The site considered here, on a copper chaperone from a Sphingobacteriales bacterium, is lined largely with acidic and neutral polar side chains. Water already solvates such groups well, so a binder must make up for the hydration it displaces. The starting design is a helical minibinder of 81 residues.

Target sequence: MKNIIAVFIFLLTAHGANAQQKLVVTAKISIPTMQGQPCKERLEQFLKYEEGVTKAVVDIRKKIVTVTFYTDHTNIENIKTAIANCGFDADDVKANEEVYKKLPTDCKKPEDRPGYDPKKPKKKN

Starting binder sequence: SVIERIIKTARDIRETIILIAKTIASIAAFMAKYGDEDGGGGYARFMRYRPPQTLRQLFQTLRRLLRKLRELLEELRELLQ

Here is the predicted structure of the unmutated complex.
């Protein structure tokens, strides 16, 4: 049975089984392009104003953000979209290119900074 | 193995469908809030102004999830060849 009615019935059944979801959830999201303290503060402030998010804590060493959110306002995939719109990769979601280009230089990956040469030892600025 | 990949892909499809449904529910709740405030005219007024970043972002998420679902369905089809 590979018709849309079977898929719809499956969704309704799954919804009934999951009716008792937690209102507030904490999740960890990988942010592999996070560079340092100013960028951490930028992302944390952006996420604190994100609809449904109550807490966001970035761990620069682990390259993760731990977010706490209301499940009736948002979901984990929408929070990944918010992180991407702030200019950082979020798990498999790539950063918005227009926002990334406007980031401060020290919030960009080293290879995207002015003067990068992959064939030579780089001069730090 | 192939069987393990099929099971994982099916699980990923189920989870993606659930997230699509939750994202649609959030969009509907947001639009109903604007409609109630304006006696049914709120959506039209909303569209004359830039959509709030919240609504634009939900549509971005929905579009990405729909793309992911299509890719997973194609992967499952290939595994079942």
């Amino acid at each position: 049975m590979k018709n849309i009615i079977a898929v719809f019935i499956f969704l309704l059944t799954a919804h009934g089984a999951n009716a008792q979801q937690k209102l507030v959830v904490t999740a960890k999201i990988s942010i592999p392009t996070m560079q340092g303290q100013p960028c951490k503060e930028r992302l944390e402030q952006f996420l604190k104003y994100e609809e449904g998010v109550t807490k966001a804590v970035v761990d620069i060493r682990k390259k993760i953000v731990t977010v706490t959110f209301y499940t009736d306002h948002t979901n984990i995939e929408n929070i990944k979209t918010a992180i991407a719109n702030c200019g950082f990769d979020a798990d498999d979601v790539k950063a918005n290119e227009e926002v990334y280009k406007k980031l401060p230089t020290d919030c960009k990956k080293p290879e995207d900074r002015p003067g990068y040469d992959p064939k030579k030892p780089k001069k730090k600025n | 193995s192939v069987i393990e990949r099929i099971i994982k892909t099916a699980r990923d499809i189920r989870e993606t469908i659930i997230l699509i449904a939750k994202t649609i529910a959030s969009i509907a709740a947001f639009m109903a809030k604007y409609g109630d405030e304006d006696g049914g005219g709120g959506y039209a007024r909303f569209m004359r102004y830039r959509p709030p970043q919240t609504l634009r972002q939900l549509f971005q998420t929905l579009r990405r999830l729909l793309r992911k679902l299509r890719e997973l369905l194609e992967e499952l089809r290939e595994l079942l060849q």

All structures and outcomes here are predicted rather than measured, and real binding may differ. Each mutant is made from, and compared with, the reference, meaning the best design so far.

## Mutant 1

The binder swaps are Ser26 to Ala, Arg64 to Ser and Lys68 to Val. Arg64, on helix 2, forms a salt bridge with target Glu77, hydrogen-bonds to its backbone and to Thr81, and rests against Val93. Ser26 grazes target His73 and Thr74, and Lys68 grazes Asp92.

For this variant, predicted affinity declines sharply. No reliable binding mode emerges. Losing the arginine is the likeliest cause, though the swaps are not separated.

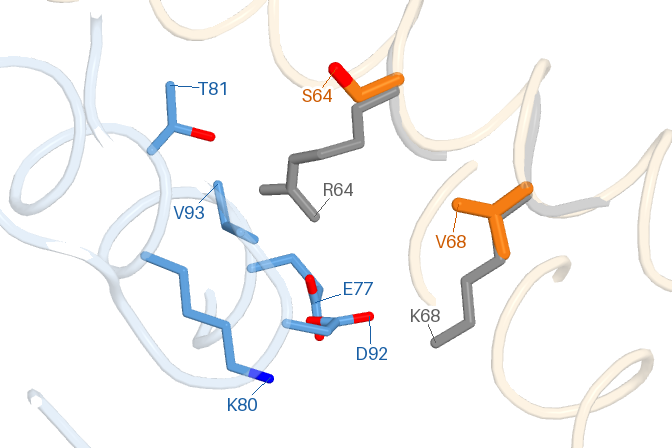
Arg64 to Ser and Lys68 to Val are overlaid on the reference pose, with old side chains gray, new ones orange and target residues, including Glu77 and Asp92, blue. Throughout, dashed lines are the polar contacts of just the one model drawn; a bond that most other predictions lack is treated as absent in the text.

## Mutant 2

Lys22 to Val, Arg64 to Ala and Lys68 to Met alter the same helix 2 pair, plus a helix 1 lysine that hydrogen-bonds to target Gln21. Placed in the reference, they shift modelled binding very unfavorably. The complex is poorly defined, plausibly because nonpolar side chains cannot replace the lost polar bonds.

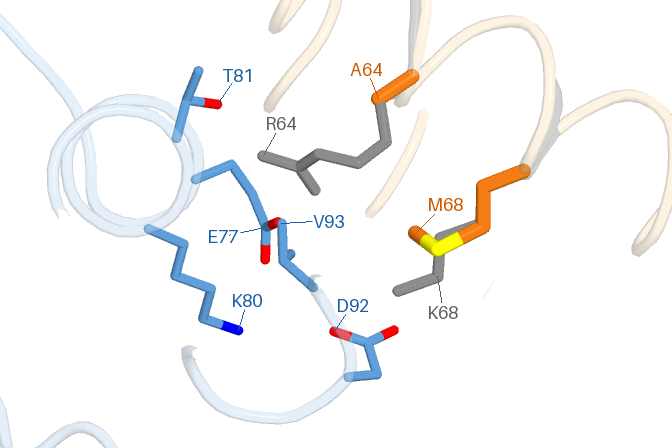
Arg64 to Ala and Lys68 to Met are overlaid on the reference pose near target Glu77 and Asp92.

## Mutant 3

This mutant combines Ile18 to Leu, Gln57 to Glu and Leu65 to Phe. Gln57 hydrogen-bonds to target Glu50 and Asn78 and lies against Thr81 and Ala82. Leu65 touches target Glu77, while Ile18 has no lasting partner.

The result is likely a far poorer binder, with no dependable placement. Repulsion between the new carboxylate and target Glu50 may contribute.

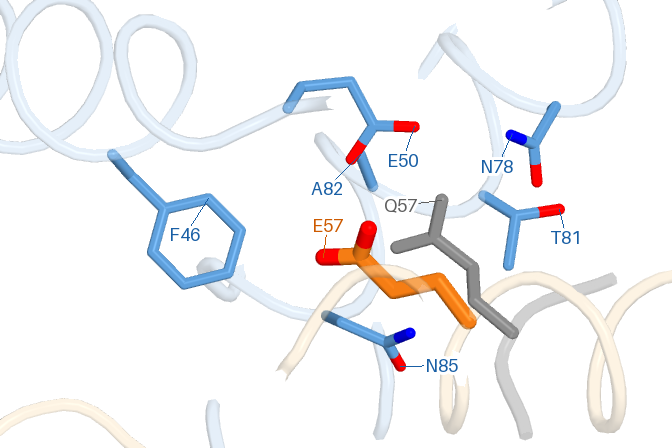
Gln57 to Glu is shown with target Glu50 and Asn78.

## Mutant 4

Arg64 to His changes only the residue linking target Glu77, Thr81 and Val93. Per the model, it probably impairs recognition severely. Histidine merely brushes target Glu77, Asp92 and Val93. Being shorter and mostly uncharged, it apparently cannot reproduce the arginine's network.

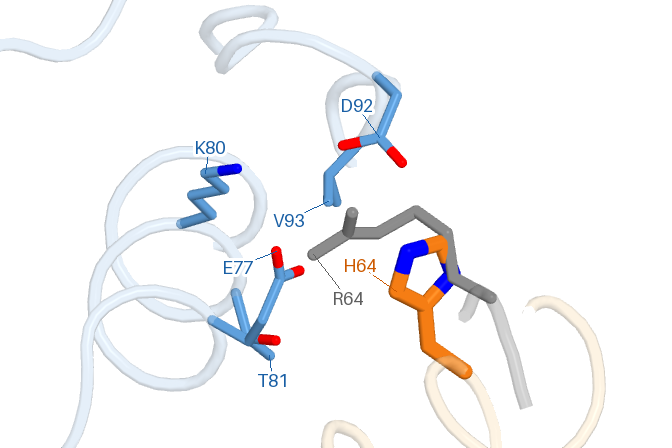
Arg64 to His is shown with target Glu77, Thr81 and Val93.

## Mutant 5

The swaps are Lys22 to Arg, Thr61 to Ile and Leu65 to Glu. Thr61, on helix 2, sits against target Glu77 and Asn78 and hydrogen-bonds to Asn78 and Thr81; Lys22 meets target Gln21, and Leu65 meets Glu77.

The prediction reads as a large loss in affinity, with no settled geometry. A missing hydroxyl and an added acid near target Glu77 are both candidate causes.

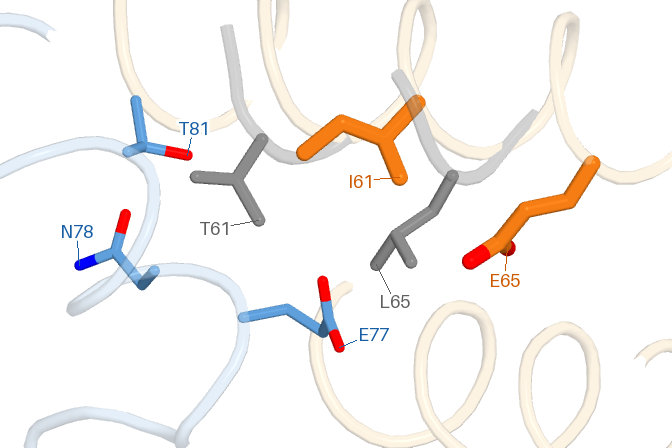
Thr61 to Ile and Leu65 to Glu are overlaid on the reference pose near target Glu77, Asn78 and Thr81.

## Mutant 6

Thr61 to Ile, alone, replaces the hydrogen-bonding partner of target Asn78 and Thr81. Computed affinity declines steeply, and the binder finds no convincing position. This swap therefore suffices, presumably because isoleucine lacks the hydroxyl and adds bulk at a close polar contact.

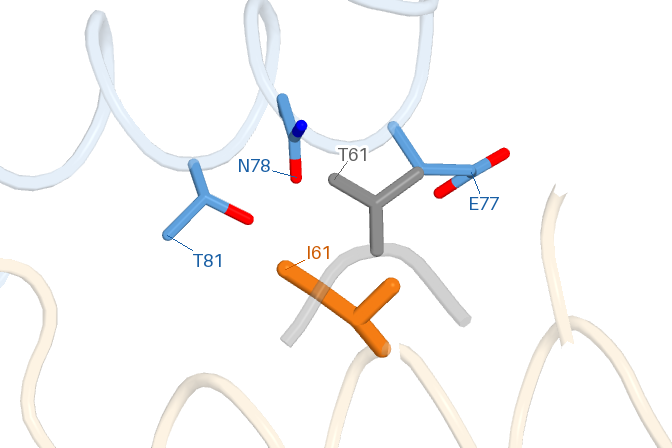
Thr61 to Ile is shown with target Glu77, Asn78 and Thr81.

## Mutant 7

Ile17 to Phe, Thr54 to His and Leu58 to Thr replace residues touching target Leu11, Glu51 and Asn78, respectively. Together they leave predicted binding about where it was, and are not kept. His54 still meets Glu51, Thr58 only skims Asn78, and Phe17 has no persistent contact. These positions seem tolerant, although opposing effects could cancel.

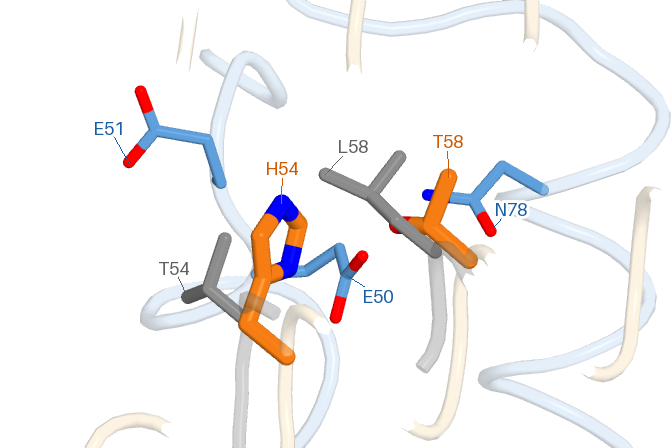
Thr54 to His and Leu58 to Thr are shown with target Glu50, Glu51 and Asn78.

## Mutant 8

Leu58 to Val shortens the helix 2 side chain lying against target Asn78. The mutant is expected to be a poorer binder than the reference. Valine scarcely reaches Asn78, and binder Thr54 loses contact with target Glu51. Reach may matter here, with the accompanying swaps in mutant 7 perhaps offsetting its similarly short threonine.

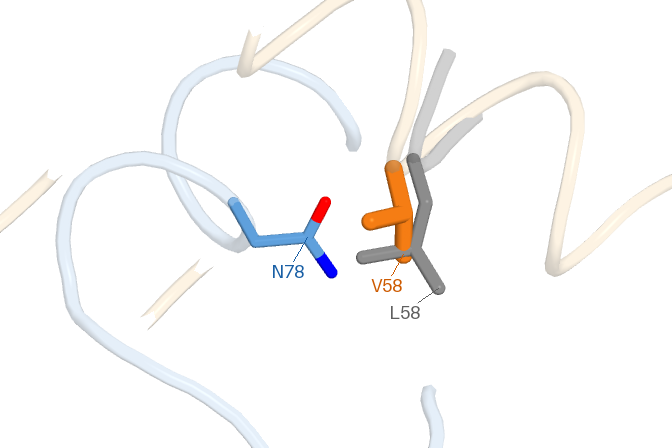
Leu58 to Val is shown with target Asn78.

## Mutant 9

Leu58 to Lys gives the same neighbor of target Asn78 a positive charge. Per the model, it probably enhances recognition, and this mutant becomes the reference. Lys58 forms a salt bridge with target Glu51 and a hydrogen bond to the His73 backbone. Its long, flexible chain appears to deliver an amine to loop groups that leucine cannot bond with.

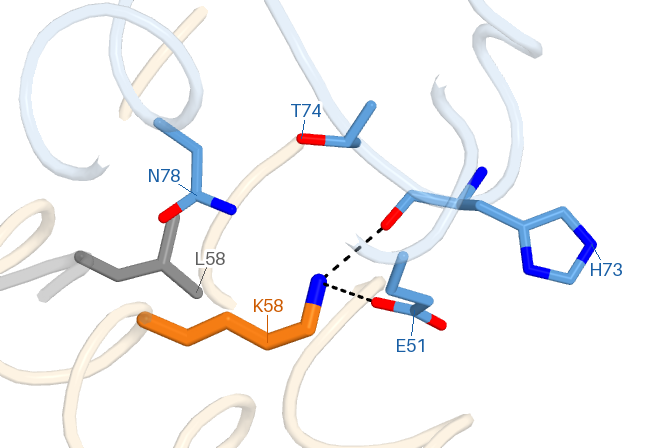
Leu58 to Lys is shown with target Glu51, His73 and Asn78.

## Mutant 10

Leu65 to Ala trims the helix 2 residue resting on target Glu77. The expected result is a loss in affinity. Alanine makes no sustained contact, suggesting that leucine provides useful packing beside the salt bridge of binder Arg64.

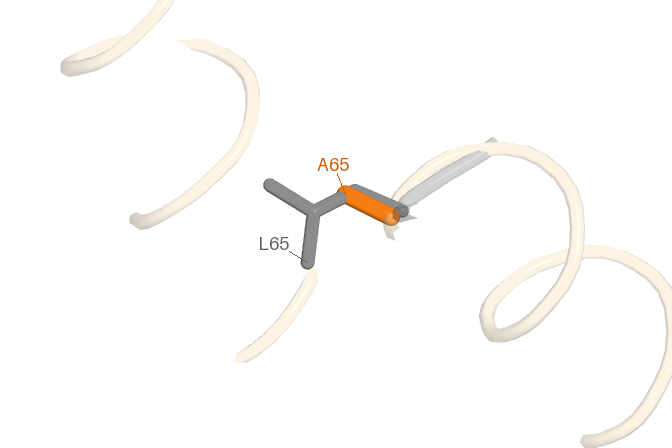
Leu65 to Ala is shown with the old binder laid onto the new pose and no target residue near enough to draw.

## Mutant 11

Gln57 to Lys replaces an amide that, in this reference, hydrogen-bonds to target Glu50 and the Asn78 backbone. Predicted affinity falls greatly, leaving no trustworthy arrangement. Lysine complements the charge of Glu50, but probably cannot match the amide's bonding geometry.

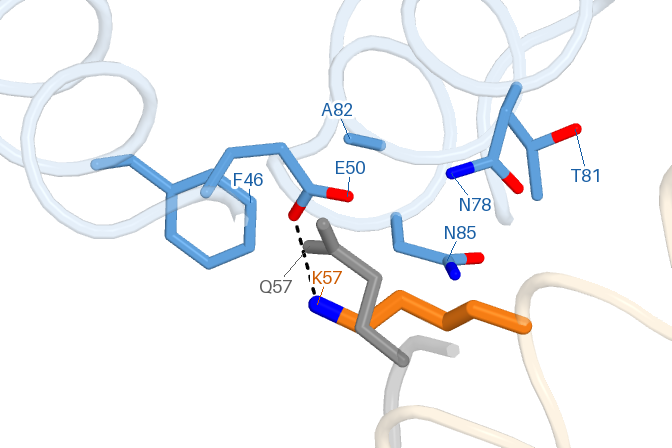
Gln57 to Lys is shown with target Glu50 and Asn78.

## Mutant 12

Gln57 to Arg, Lys58 to Arg and Arg64 to Asn change the partners of target Glu50, Glu51 and Glu77, respectively. In the reference, they shift computed binding strongly for the worse. The docking is too uncertain to assign contacts, though positions 57 and 64 have each been sensitive alone.

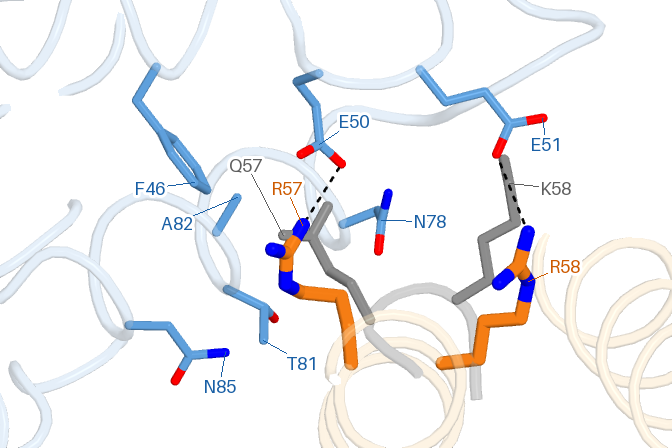
Gln57 to Arg and Lys58 to Arg are shown with target Glu50, Glu51 and Asn78.

## Mutant 13

Ala10 to Val and Leu19 to Phe, on helix 1, accompany Arg64 to Tyr. Ala10 has no regular partner, Leu19 touches target Asn75 and Glu77, and Arg64 pairs with Glu77. This is predicted to be a much poorer binder. No clear complex results, consistent with another loss of the arginine, although the other swaps may contribute.

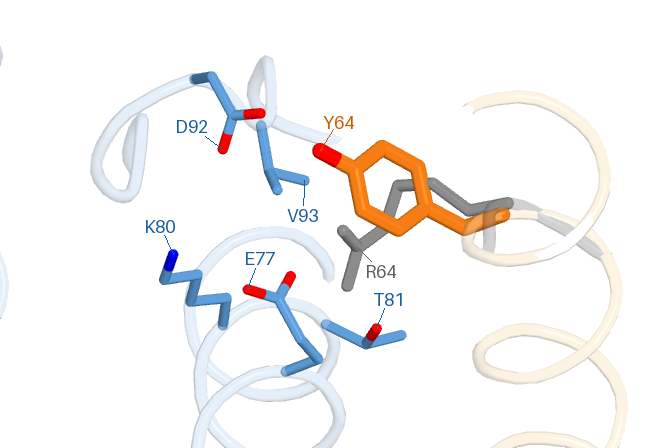
Arg64 to Tyr is overlaid on the reference pose near target Glu77, Thr81 and Val93.

## Mutant 14

Arg14 to Ile alters a helix 1 residue without stable target contacts. Per the model, it probably leaves recognition intact, and the reference stands. Isoleucine brushes target Leu12, apparently too lightly to matter.

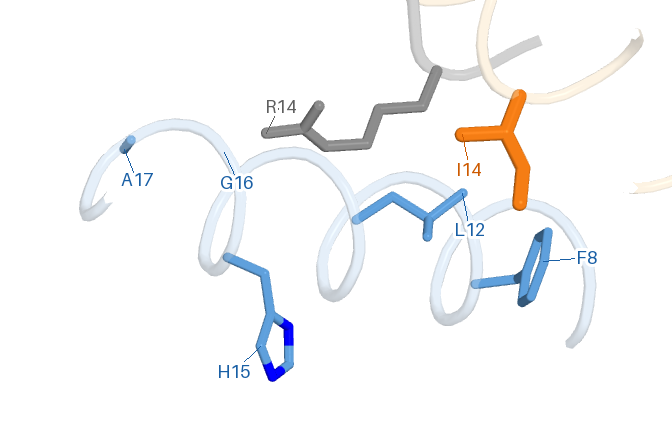
Arg14 to Ile is shown with target Leu12 and His15.

## Mutant 15

Ala10 to Val, now alone, enlarges a residue with no consistent target partner. The prediction suggests no real difference in affinity, and the swap is not retained. Valine also stays unengaged, which points to the other swaps as the cause in mutant 13.

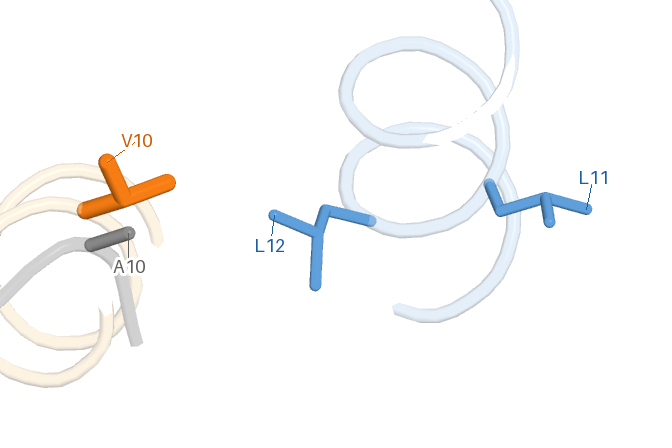
Ala10 to Val is shown with target Leu11 and Leu12.

## Mutant 16

Gln57 to Arg, alone, replaces the amide bonded to target Glu50 and the Asn78 backbone. Modelled affinity declines sharply.

Yet Arg57 forms a salt bridge with target Glu50 and lies against Phe46, Thr81 and Ala82. Binder Arg14, Lys22 and Lys68 also gain bonds to target His15, Gln21 and Asp92, respectively. These contacts do not explain the loss, though the series suggests that position 57 favors a neutral amide.

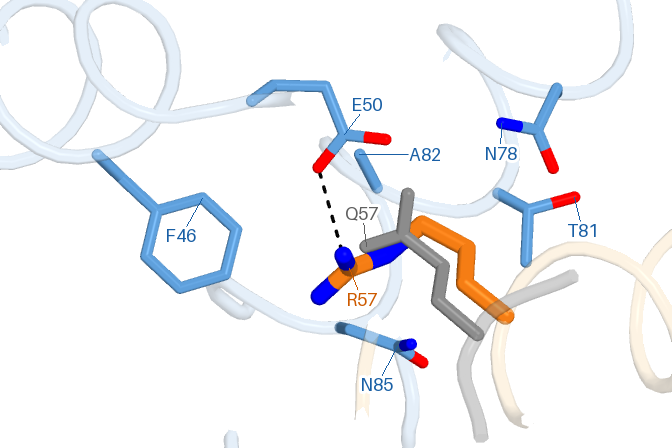
Gln57 to Arg is shown with target Phe46, Glu50, Thr81 and Ala82.

## Mutant 17

Leu19 to Asn, Thr61 to Asn and Arg64 to Ile all change residues touching target Glu77. They shift predicted binding very unfavorably, and no credible orientation remains. Disrupted bonding to target Glu77, Asn78 and Thr81 is a reasonable inference, but no single swap can be blamed.

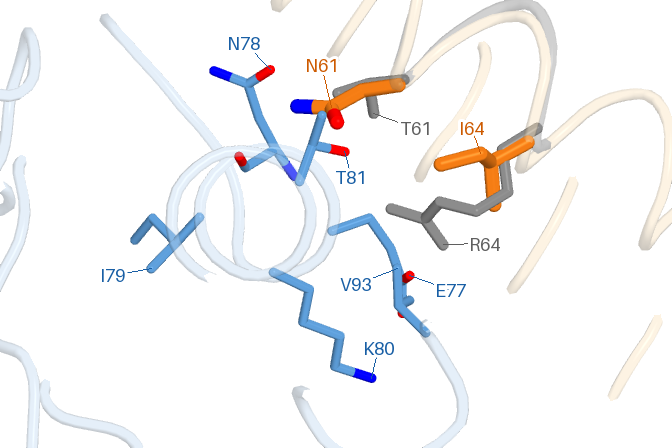
Thr61 to Asn and Arg64 to Ile are overlaid on the reference pose near target Glu77, Asn78 and Thr81.

## Mutant 18

Pro52 to Ala, Thr54 to Arg and Lys58 to Phe all lie in helix 2. Pro52 has no lasting contact, Thr54 touches target Glu51, and Lys58 bonds to Glu51 and the His73 backbone. The mutant is predicted to be a better binder and becomes the reference.

Arg54 now lies against target Glu51 and takes over the His73 backbone bond, while Phe58 covers target Asn78; Ala52 remains unengaged. The binder shifts, so that its Lys8 forms a salt bridge with target Glu77 and its Asp12 touches that residue despite their like charges. Binder Leu19 leaves Glu77, and Thr23 loses its bond to target Asn75. Combining loop bonding with renewed packing may explain the gain, but no swap is isolated.

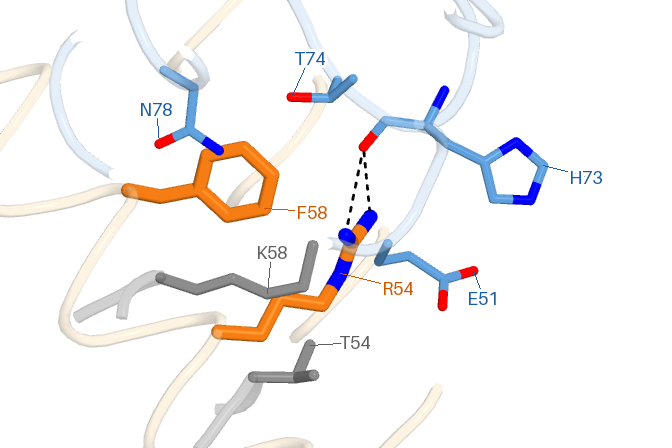
Lys58 to Phe and Thr54 to Arg are shown with target Glu51, His73 and Asn78.

## Mutant 19

Ser26 to Asp, Lys33 to Val and Arg63 to Ala change residues that make no persistent target contact in this reference. Per the model, recognition probably stays intact, and the reference is unchanged. The new side chains are likewise unengaged, which may explain the result, although binder Gln57 gains a hydrogen bond to target Asn78.

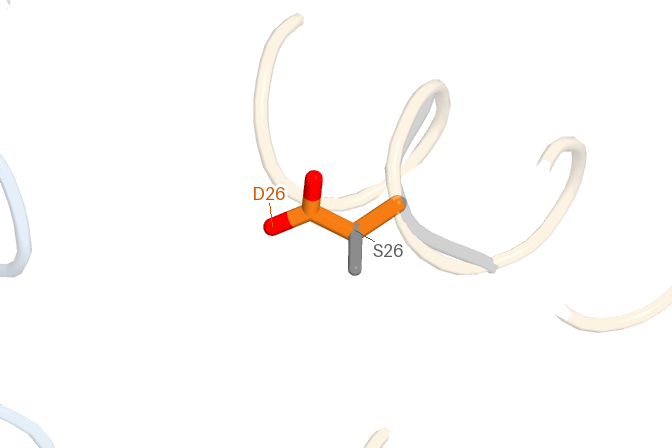
Ser26 to Asp is shown with the old binder laid onto the new pose and no target residue near enough to draw.

## What the predictions favor

The best design overall is mutant 18, predicted to bind far better than the start, from which it differs by Pro52 to Ala, Thr54 to Arg and Leu58 to Phe.

Final binder sequence: SVIERIIKTARDIRETIILIAKTIASIAAFMAKYGDEDGGGGYARFMRYRPAQRLRQFFQTLRRLLRKLRELLEELRELLQ

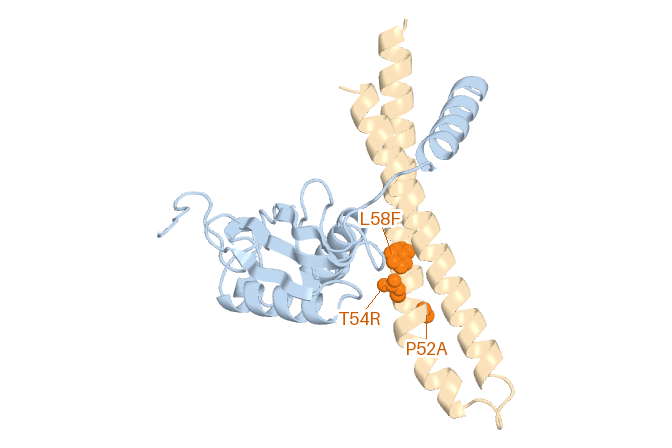
The final complex is shown with the target pale blue, the binder pale orange and side chains that differ from the start as orange spheres.

Helix 2 carries most of this confidently modelled interface. The predictions favor a neutral amide at binder position 57 for target Glu50, a small hydroxyl-bearing residue at 61 for Asn78 and Thr81, and arginine at 64 for Glu77 and Thr81, with leucine packing alongside at 65. Binder Gln60 and Lys68 add bonds to target Asn85 and Asp92, while Lys8, Asp12, Thr16 and Leu19 on helix 1 meet the target stretch from His73 to Glu77.

Near target Glu51 and His73, the favored designs place a long cationic side chain, either Lys58 or Arg54 accompanied by Phe58 and Ala52. Swaps at unengaged positions make little predicted difference. The changes to avoid are shortening residue 58 or 65 alone, making 61 hydrophobic, replacing Arg64, and putting a charge at 57, even one that complements the neighboring acid.